Designing a minibinder against a Haloferacales thioredoxin

A tryptophan, with its broad, mostly nonpolar ring, sits just ahead of the active-site cysteines of the target, a thioredoxin from Haloferacales. The binder is a helical protein of 67 residues. Every structure and outcome here is computed, and nothing was measured at the bench.

Target sequence: MTVRLKDFYADWCGPCKTQDPILEELEEDYPEVSFEKVNVDEEQDVANQYQVRSLPTLVVENDDGVVDRFVGVTQREDIEDALAQAGA

Starting binder: SSEKAEIFEEFAKKYPDDKEALLELARELGLSEFTANLFESQYEENFGMTSEEFFDFLESFARRVFN

Folding the sequences together gives this model.
């Protein structure tokens, strides 16, 4: 089961910068999870596919599809719960 | 372009509180509907920041999206 976290962001998004260190710490603790950054200005088609309407948006998914979705700065504990649900 | 970014920034300095005018200008400068919707969402979330922080948001947006 491949677990992925997509971090939808933009360079002009202040709250996205608050989210970054939280994700960096999680990445160190979850080497089995693929952390993907998606710049919405460069990959608008992907952001549209995931119906991203606000930033930051985090999507946790696995081989079966989307497991959970978070809008706004999201704390470590909530992300960890979603990663566990996805199989991490 | 830098010219589009400057146009937006100058307008935003004069009318930072006029969300609809800022969005109309952004669309005239070529901003996609997708990015315009994201800007609107971020504008509303940043409303209530200090004036300096709010201006920094508007300036950063202009400089990053109008090339």
């Amino acid at each position: 089961m491949t677990v992925r976290l997509k971090d939808f962001y933009a360079d002009w998004c202040g709250p996205c910068k608050t989210q970054d260190p939280i994700l960096e710490e999680l990445e160190e603790d979850y080497p089995e999870v693929s952390f993907e950054k998606v710049n919405v200005d460069e990959e608008q088609d992907v952001a549209n596919q995931y119906q991203v309407r606000s930033l930051p948006t985090l999507v946790v998914e696995n081989d079966d599809g989307v497991v959970d979705r978070f809008v706004g700065v999201t704390q470590r504990e909530d992300i960890e719960d979603a990663l566990a649900q996805a199989g991490a | 372009s830098s010219e589009k970014a400057e146009i937006f920034e100058e307008f935003a300095k004069k009318y930072p509180d006029d969300k609809e005018a800022l969005l109309e200008l952004a669309r005239e400068l070529g901003l996609s509907e997708f990015t315009a919707n994201l800007f609107e969402s971020q504008y509303e979330e940043n409303f209530g920041m200090t004036s300096e922080e709010f201006f920094d948001f508007l300036e950063s947006f202009a400089r990053r999206v109008f090339n």

At the start, the binder's third and fourth helices meet the target's tryptophan, W12, and the third also reaches the target's R53 to L55 loop and the helix bearing Q44. Each variant is compared with the baseline, the best design so far. All replacements are in the binder.

What does E9I, in the first helix, do? Prediction: computed binding stays about level. Neither the charged glutamate nor the nonpolar isoleucine has a lasting contact with the target, which probably explains the indifference. The baseline keeps E9.

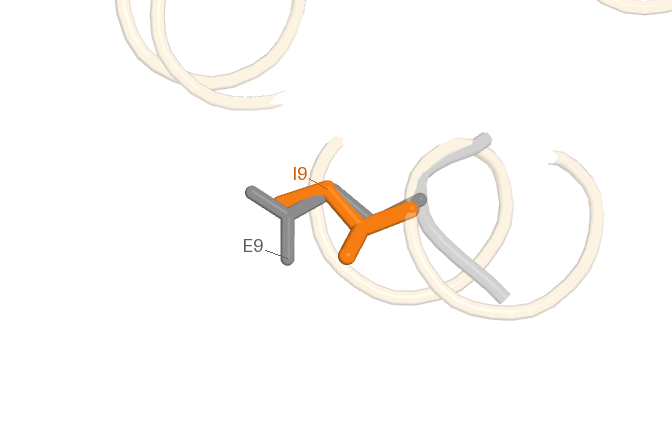
Close-up of E9I, with the old side chain gray and the new one orange; target residues are blue in these views, but none is near enough to appear here. Only one of the repeated predictions is pictured each time, with dashes for its possible hydrogen bonds; the text follows the consensus of the predictions, so the two can differ.

How does F61W, in the fourth helix, fare? Prediction: computed binding goes down. F61 rests against the target's W12, whereas the variant cannot be placed reliably on the target. Tryptophan is also aromatic, but its larger ring may not fit the space. F61 stays.

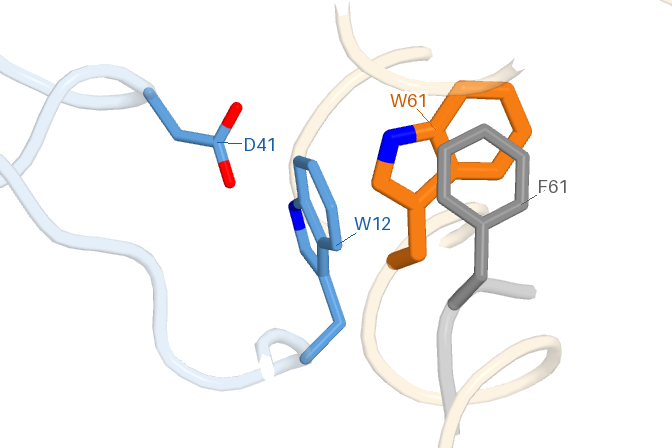
F61W with the target's W12 and D41.

What follows from Q42N, in the third helix? Prediction: down goes computed binding, and the replacement is dropped. Q42 lies against the target's W12 and hydrogen-bonds to the backbone of its L55. Asparagine offers the same amide on a chain one carbon shorter, perhaps too short to reach, though the variant's position is too uncertain to tell.

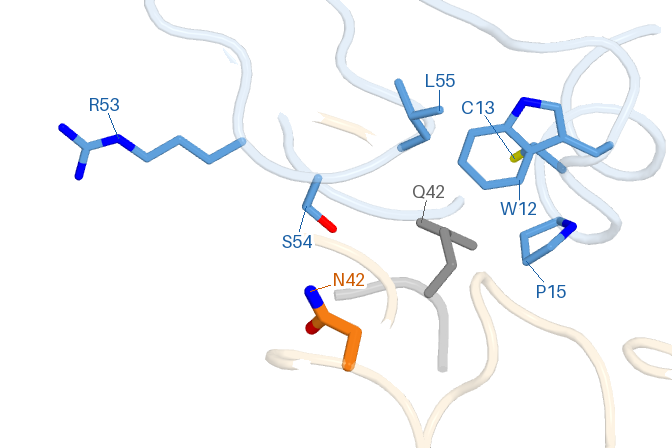
Q42N laid onto the baseline's pose, with the target's W12, P15, S54 and L55.

What about L38Q with Q42W, both in the third helix? Prediction: the pair sends computed binding down and is discarded. Binder L38 nestles among the target's W12, V40, R53, S54 and L55, and no dependable arrangement emerges for the variant. A polar amide may suit that partly greasy hollow poorly, or tryptophan may crowd the space Q42 fills beside W12. The two effects cannot be separated.

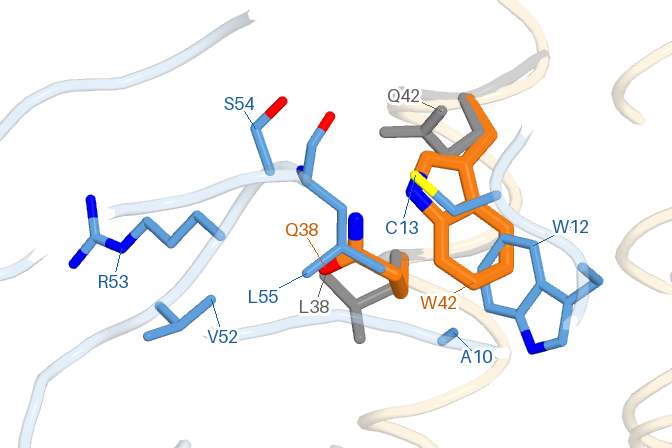
L38Q and Q42W laid onto the baseline's pose, with the target's W12, C13, R53, S54 and L55.

How does the design respond to F39H, in the third helix? Prediction: computed binding goes down, so F39 remains. The phenylalanine only grazes the target's W12, yet with histidine the placement of the binder becomes uncertain. So light a contact hardly explains this; the nonpolar ring may instead support the binder's own fold.

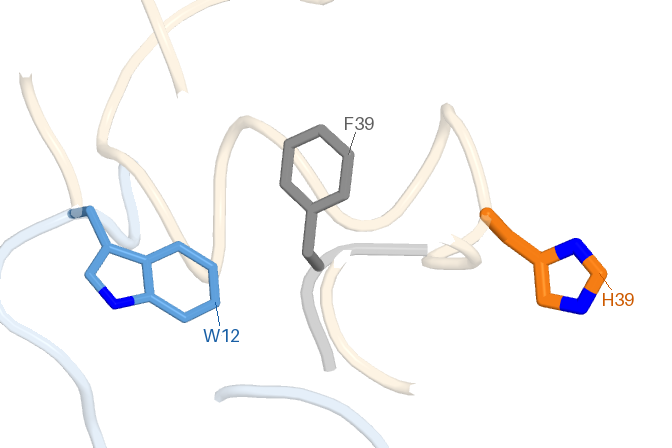
F39H laid onto the baseline's pose, with the target's W12.

What comes of F34Q in the third helix plus S60D in the fourth? Prediction: computed binding moves down, and neither is kept. F34 covers the target's V40, Q44, A47 and N48, while S60 touches its W12. The variant has no trustworthy position on the target. Losing a nonpolar cover or adding a charge beside the ring could be responsible.

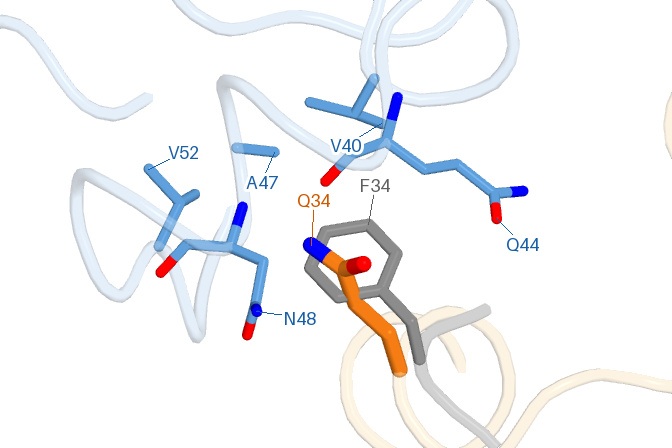
F34Q, from the pair with S60D, with the target's V40, Q44, A47 and N48.

What is the effect of E45Q in the third helix plus R64S in the fourth? Prediction: computed binding goes up. Q45 sheds the glutamate's charge but keeps its hydrogen bond to the target's S54. R64 lay against the target's D11 and W12, forming a salt bridge with D11; the small serine only brushes these and D41. Binder V65 also leaves W12.

These contacts do not explain the gain, and neither replacement can be credited alone, but the design evidently can do without the salt bridge. Both enter the baseline.

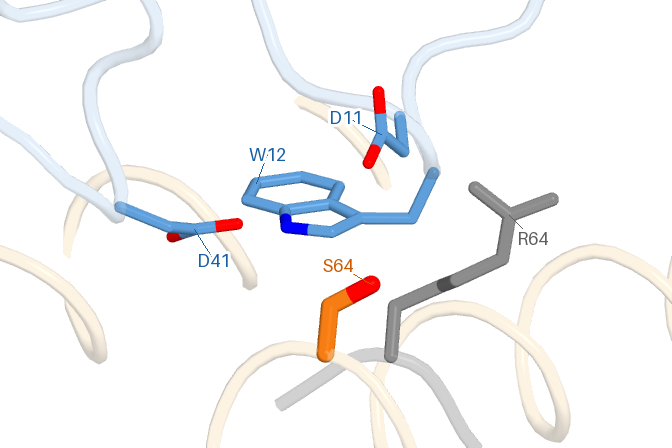
R64S, from the pair with E45Q, with the target's D11, W12 and D41.

Where does F34L, in the third helix, lead? Prediction: it takes computed binding up. Leucine meets the target's Q44, A47 and N48, as phenylalanine does in the baseline. Meanwhile binder L38 gains contact with the target's V52, and Q42 gives up its hydrogen bond to the L55 backbone. A smaller, still nonpolar side chain may let the helix settle more snugly. L34 is carried forward.

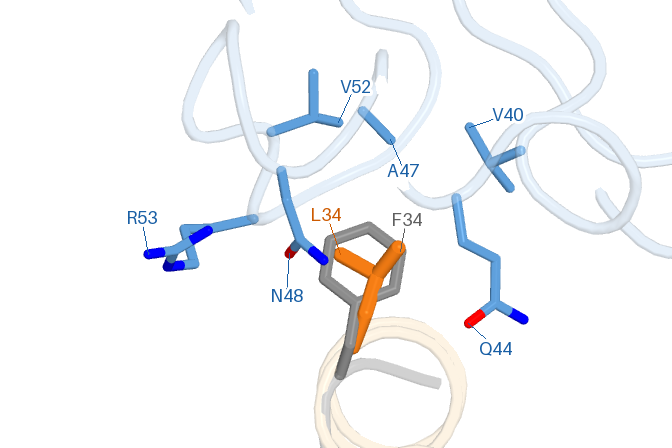
F34L with the target's Q44, A47, N48 and V52.

What happens with L31A, in the loop before the third helix? Prediction: computed binding goes up, and A31 joins the baseline. Neither residue holds a contact with the target, so the effect is presumably indirect, perhaps through the shape of the loop. Binder S41 now rests against the target's S54, but both S41 and Q45 lose their hydrogen bonds to it, and L34 leaves the target's A47. These shifts give no clear reason for the gain.

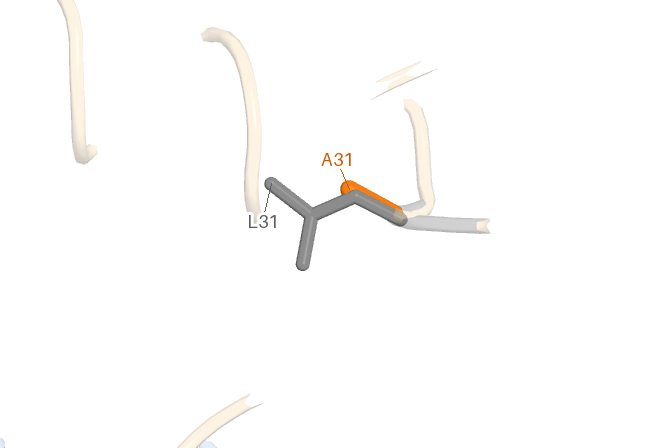
L31A, with no target residue near enough to be drawn.

How do F57I and S64M, both in the fourth helix, fare together? Prediction: computed binding goes down sharply. F57 lies against the target's W12, which isoleucine scarcely reaches. Methionine makes fuller contact with the target's D11 and W12 than serine does, and the hydrogen bonds from binder S41 and Q45 to S54 return, while L34 loses the target's N48. Losing the aromatic partner for W12 is a plausible cause, though it is not isolated. The baseline stands.

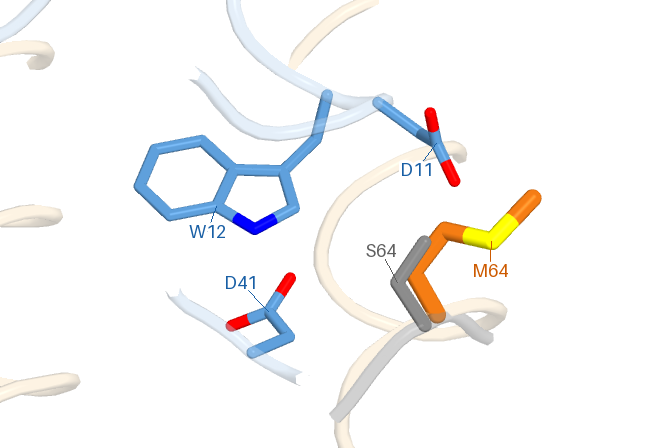
S64M, from the pair with F57I, with the target's D11, W12 and D41.

What of L34W in the third helix with F61L in the fourth? Prediction: this combination drives computed binding far down and is set aside. In the baseline, L34 meets the target's Q44 and N48, and F61 meets W12; the variant finds no convincing seat. Tryptophan may be too bulky against the target helix, leucine may cover W12 poorly, or both.

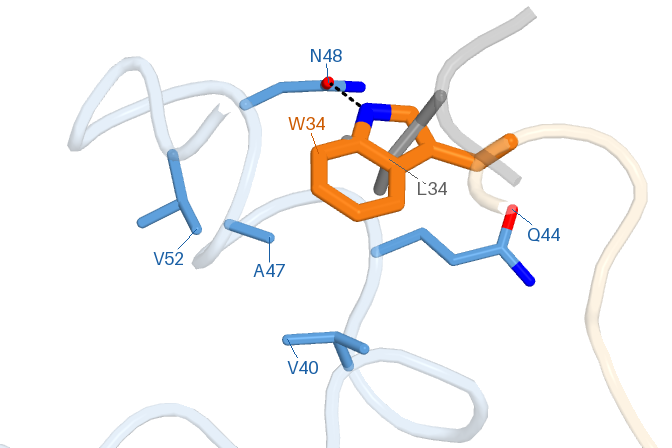
L34W, from the pair with F61L, with the target's V40, Q44, A47 and N48.

What does F61N do? Prediction: computed binding goes a long way down. A small polar amide replaces the ring that lies against the target's W12, and the binder's position becomes doubtful. Asparagine probably cannot supply the broad nonpolar face that suits a tryptophan. F61 is retained.

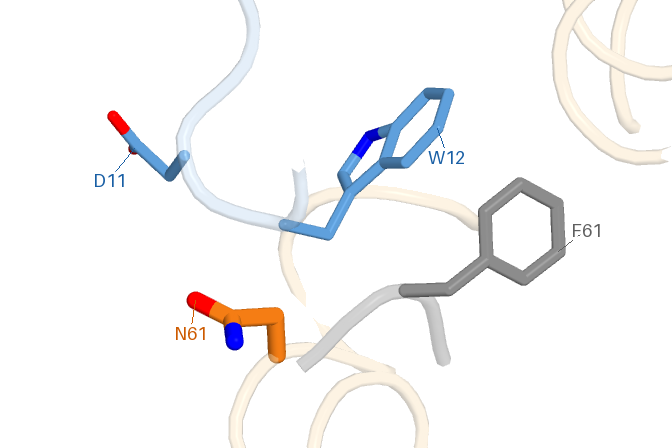
F61N laid onto the baseline's pose, with the target's D11 and W12.

And F61L on its own? Prediction: computed binding goes steeply down, and F61 again stays. Leucine still touches the target's W12, so the mere presence of a nonpolar contact is not enough. Together with the tryptophan and asparagine variants, this suggests that the position needs phenylalanine's particular size and flat shape.

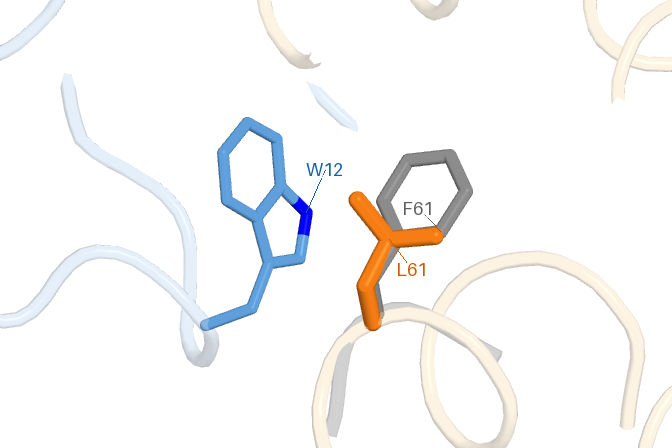
F61L with the target's W12.

What results from F39W with Q42M, both in the third helix? Prediction: computed binding is down by a wide margin. W39 presses on the target's W12, which F39 only skims, and M42 extends the glutamine's contact with W12 to the target's C13 and P15. Binder L34, however, loses the target's N48. The added bulk might shift the helix or strain the fold, but the contacts do not single out either replacement. Both are dropped.

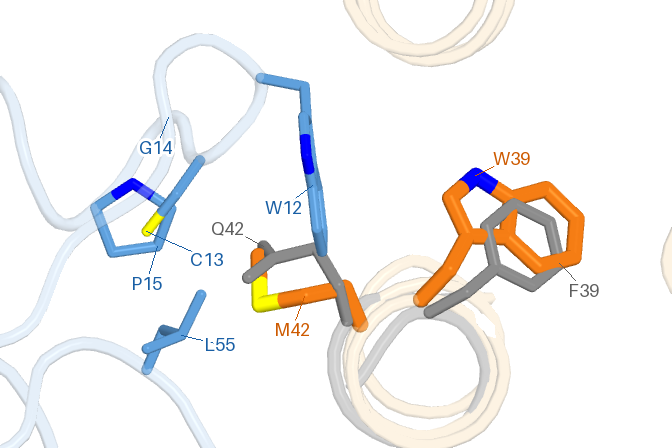
Q42M and F39W with the target's W12, C13, G14, P15 and L55.

How does T35N, in the third helix, fare alongside F61L? Prediction: computed binding goes far down, leaving the baseline unchanged. T35 hydrogen-bonds to the target's Q44 and F61 leans on W12, but the variant cannot be located with any certainty. Since F61L alone is already very costly, this says little about asparagine at 35.

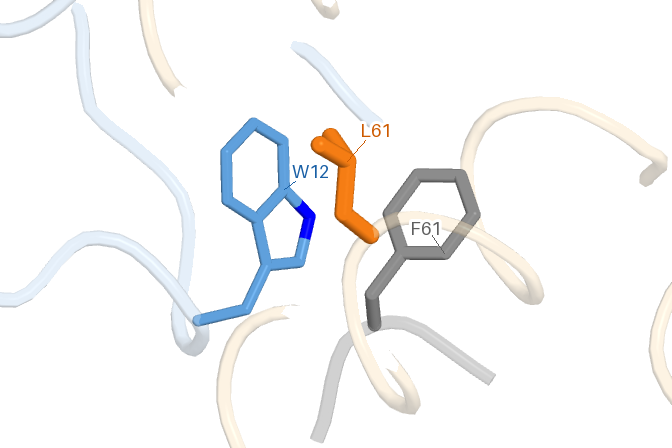
F61L, from the pair with T35N, with the target's W12.

What is the outcome of L38S? Prediction: it pulls computed binding sharply down. L38 fills the space among the target's W12, V40, V52, R53, S54 and L55, and with serine no reliable complex is modelled. A small polar side chain would leave that hollow unfilled. The earlier pair containing L38Q also fits a need for nonpolar character here. L38 stays.

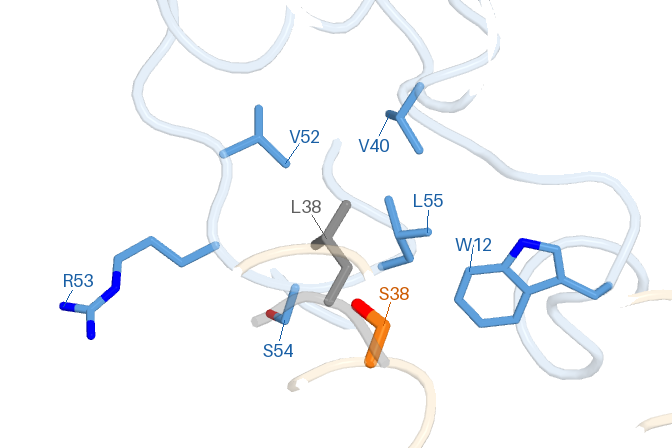
L38S with the target's W12, V40, V52, R53, S54 and L55.

What does S60D do by itself? Prediction: computed binding holds roughly steady, and the baseline keeps serine. Aspartate touches the target's W12 as serine does, perhaps with its charge toward water. This points to F34Q as the likelier problem in their earlier pairing, although the baseline has changed since then.

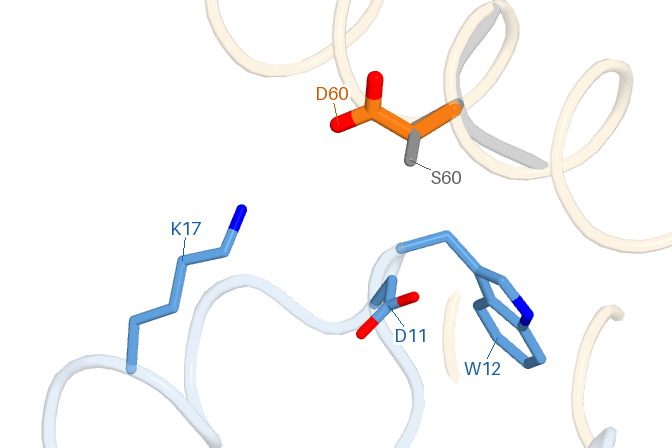
S60D with the target's D11, W12 and K17.

How does F39Y fare? Prediction: computed binding goes well down, and F39 is kept. Tyrosine adds only a hydroxyl and, like phenylalanine, merely brushes the target's W12, while binder L34 loses the target's N48. The contacts hardly account for so large a drop. As histidine and, in a pair, tryptophan also fare poorly, phenylalanine may fit a tight nonpolar space within the binder.

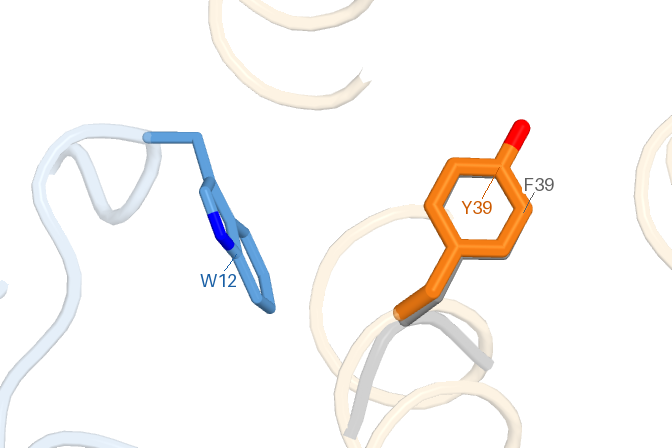
F39Y with the target's W12.

The best design overall carries L31A, F34L, E45Q and R64S. Its computed binding is far up on the start, and its interface is predicted with confidence.

Final binder: SSEKAEIFEEFAKKYPDDKEALLELARELGASELTANLFESQYEQNFGMTSEEFFDFLESFARSVFN

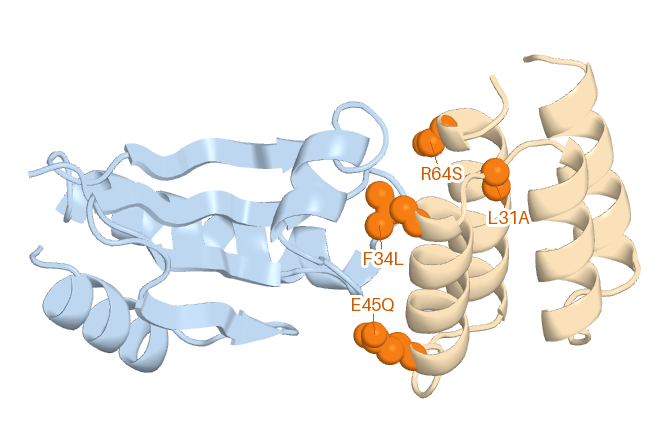
The whole final complex, with the target pale blue, the binder pale orange and the side chains that differ from the start as orange spheres.

For this target, the predictions favor a binder that surrounds W12, here with L38, Q42, F57, S60 and F61. They favor phenylalanine at binder position 61, probably at 57, and also at 39 despite its faint contact. Position 38 wants a nonpolar side chain such as leucine for the hollow between the target's W12, V40 and V52 to L55. Glutamine is the best residue tried at 42, while 60 accepts serine or aspartate.

At the target's Q44 and N48, the predictions favor leucine over phenylalanine at binder position 34, with binder S32 and T35 hydrogen-bonding to Q44. They also favor alanine at 31, and Q45 with S64 as a pair. The salt bridge to the target's D11 and the hydrogen bonds to its S54 and L55 appear dispensable. The predictions argue against polar residues at 38, a shorter amide at 42, any of the tested substitutes for F39 or F61, and assuming that extra contact with W12 makes a better design.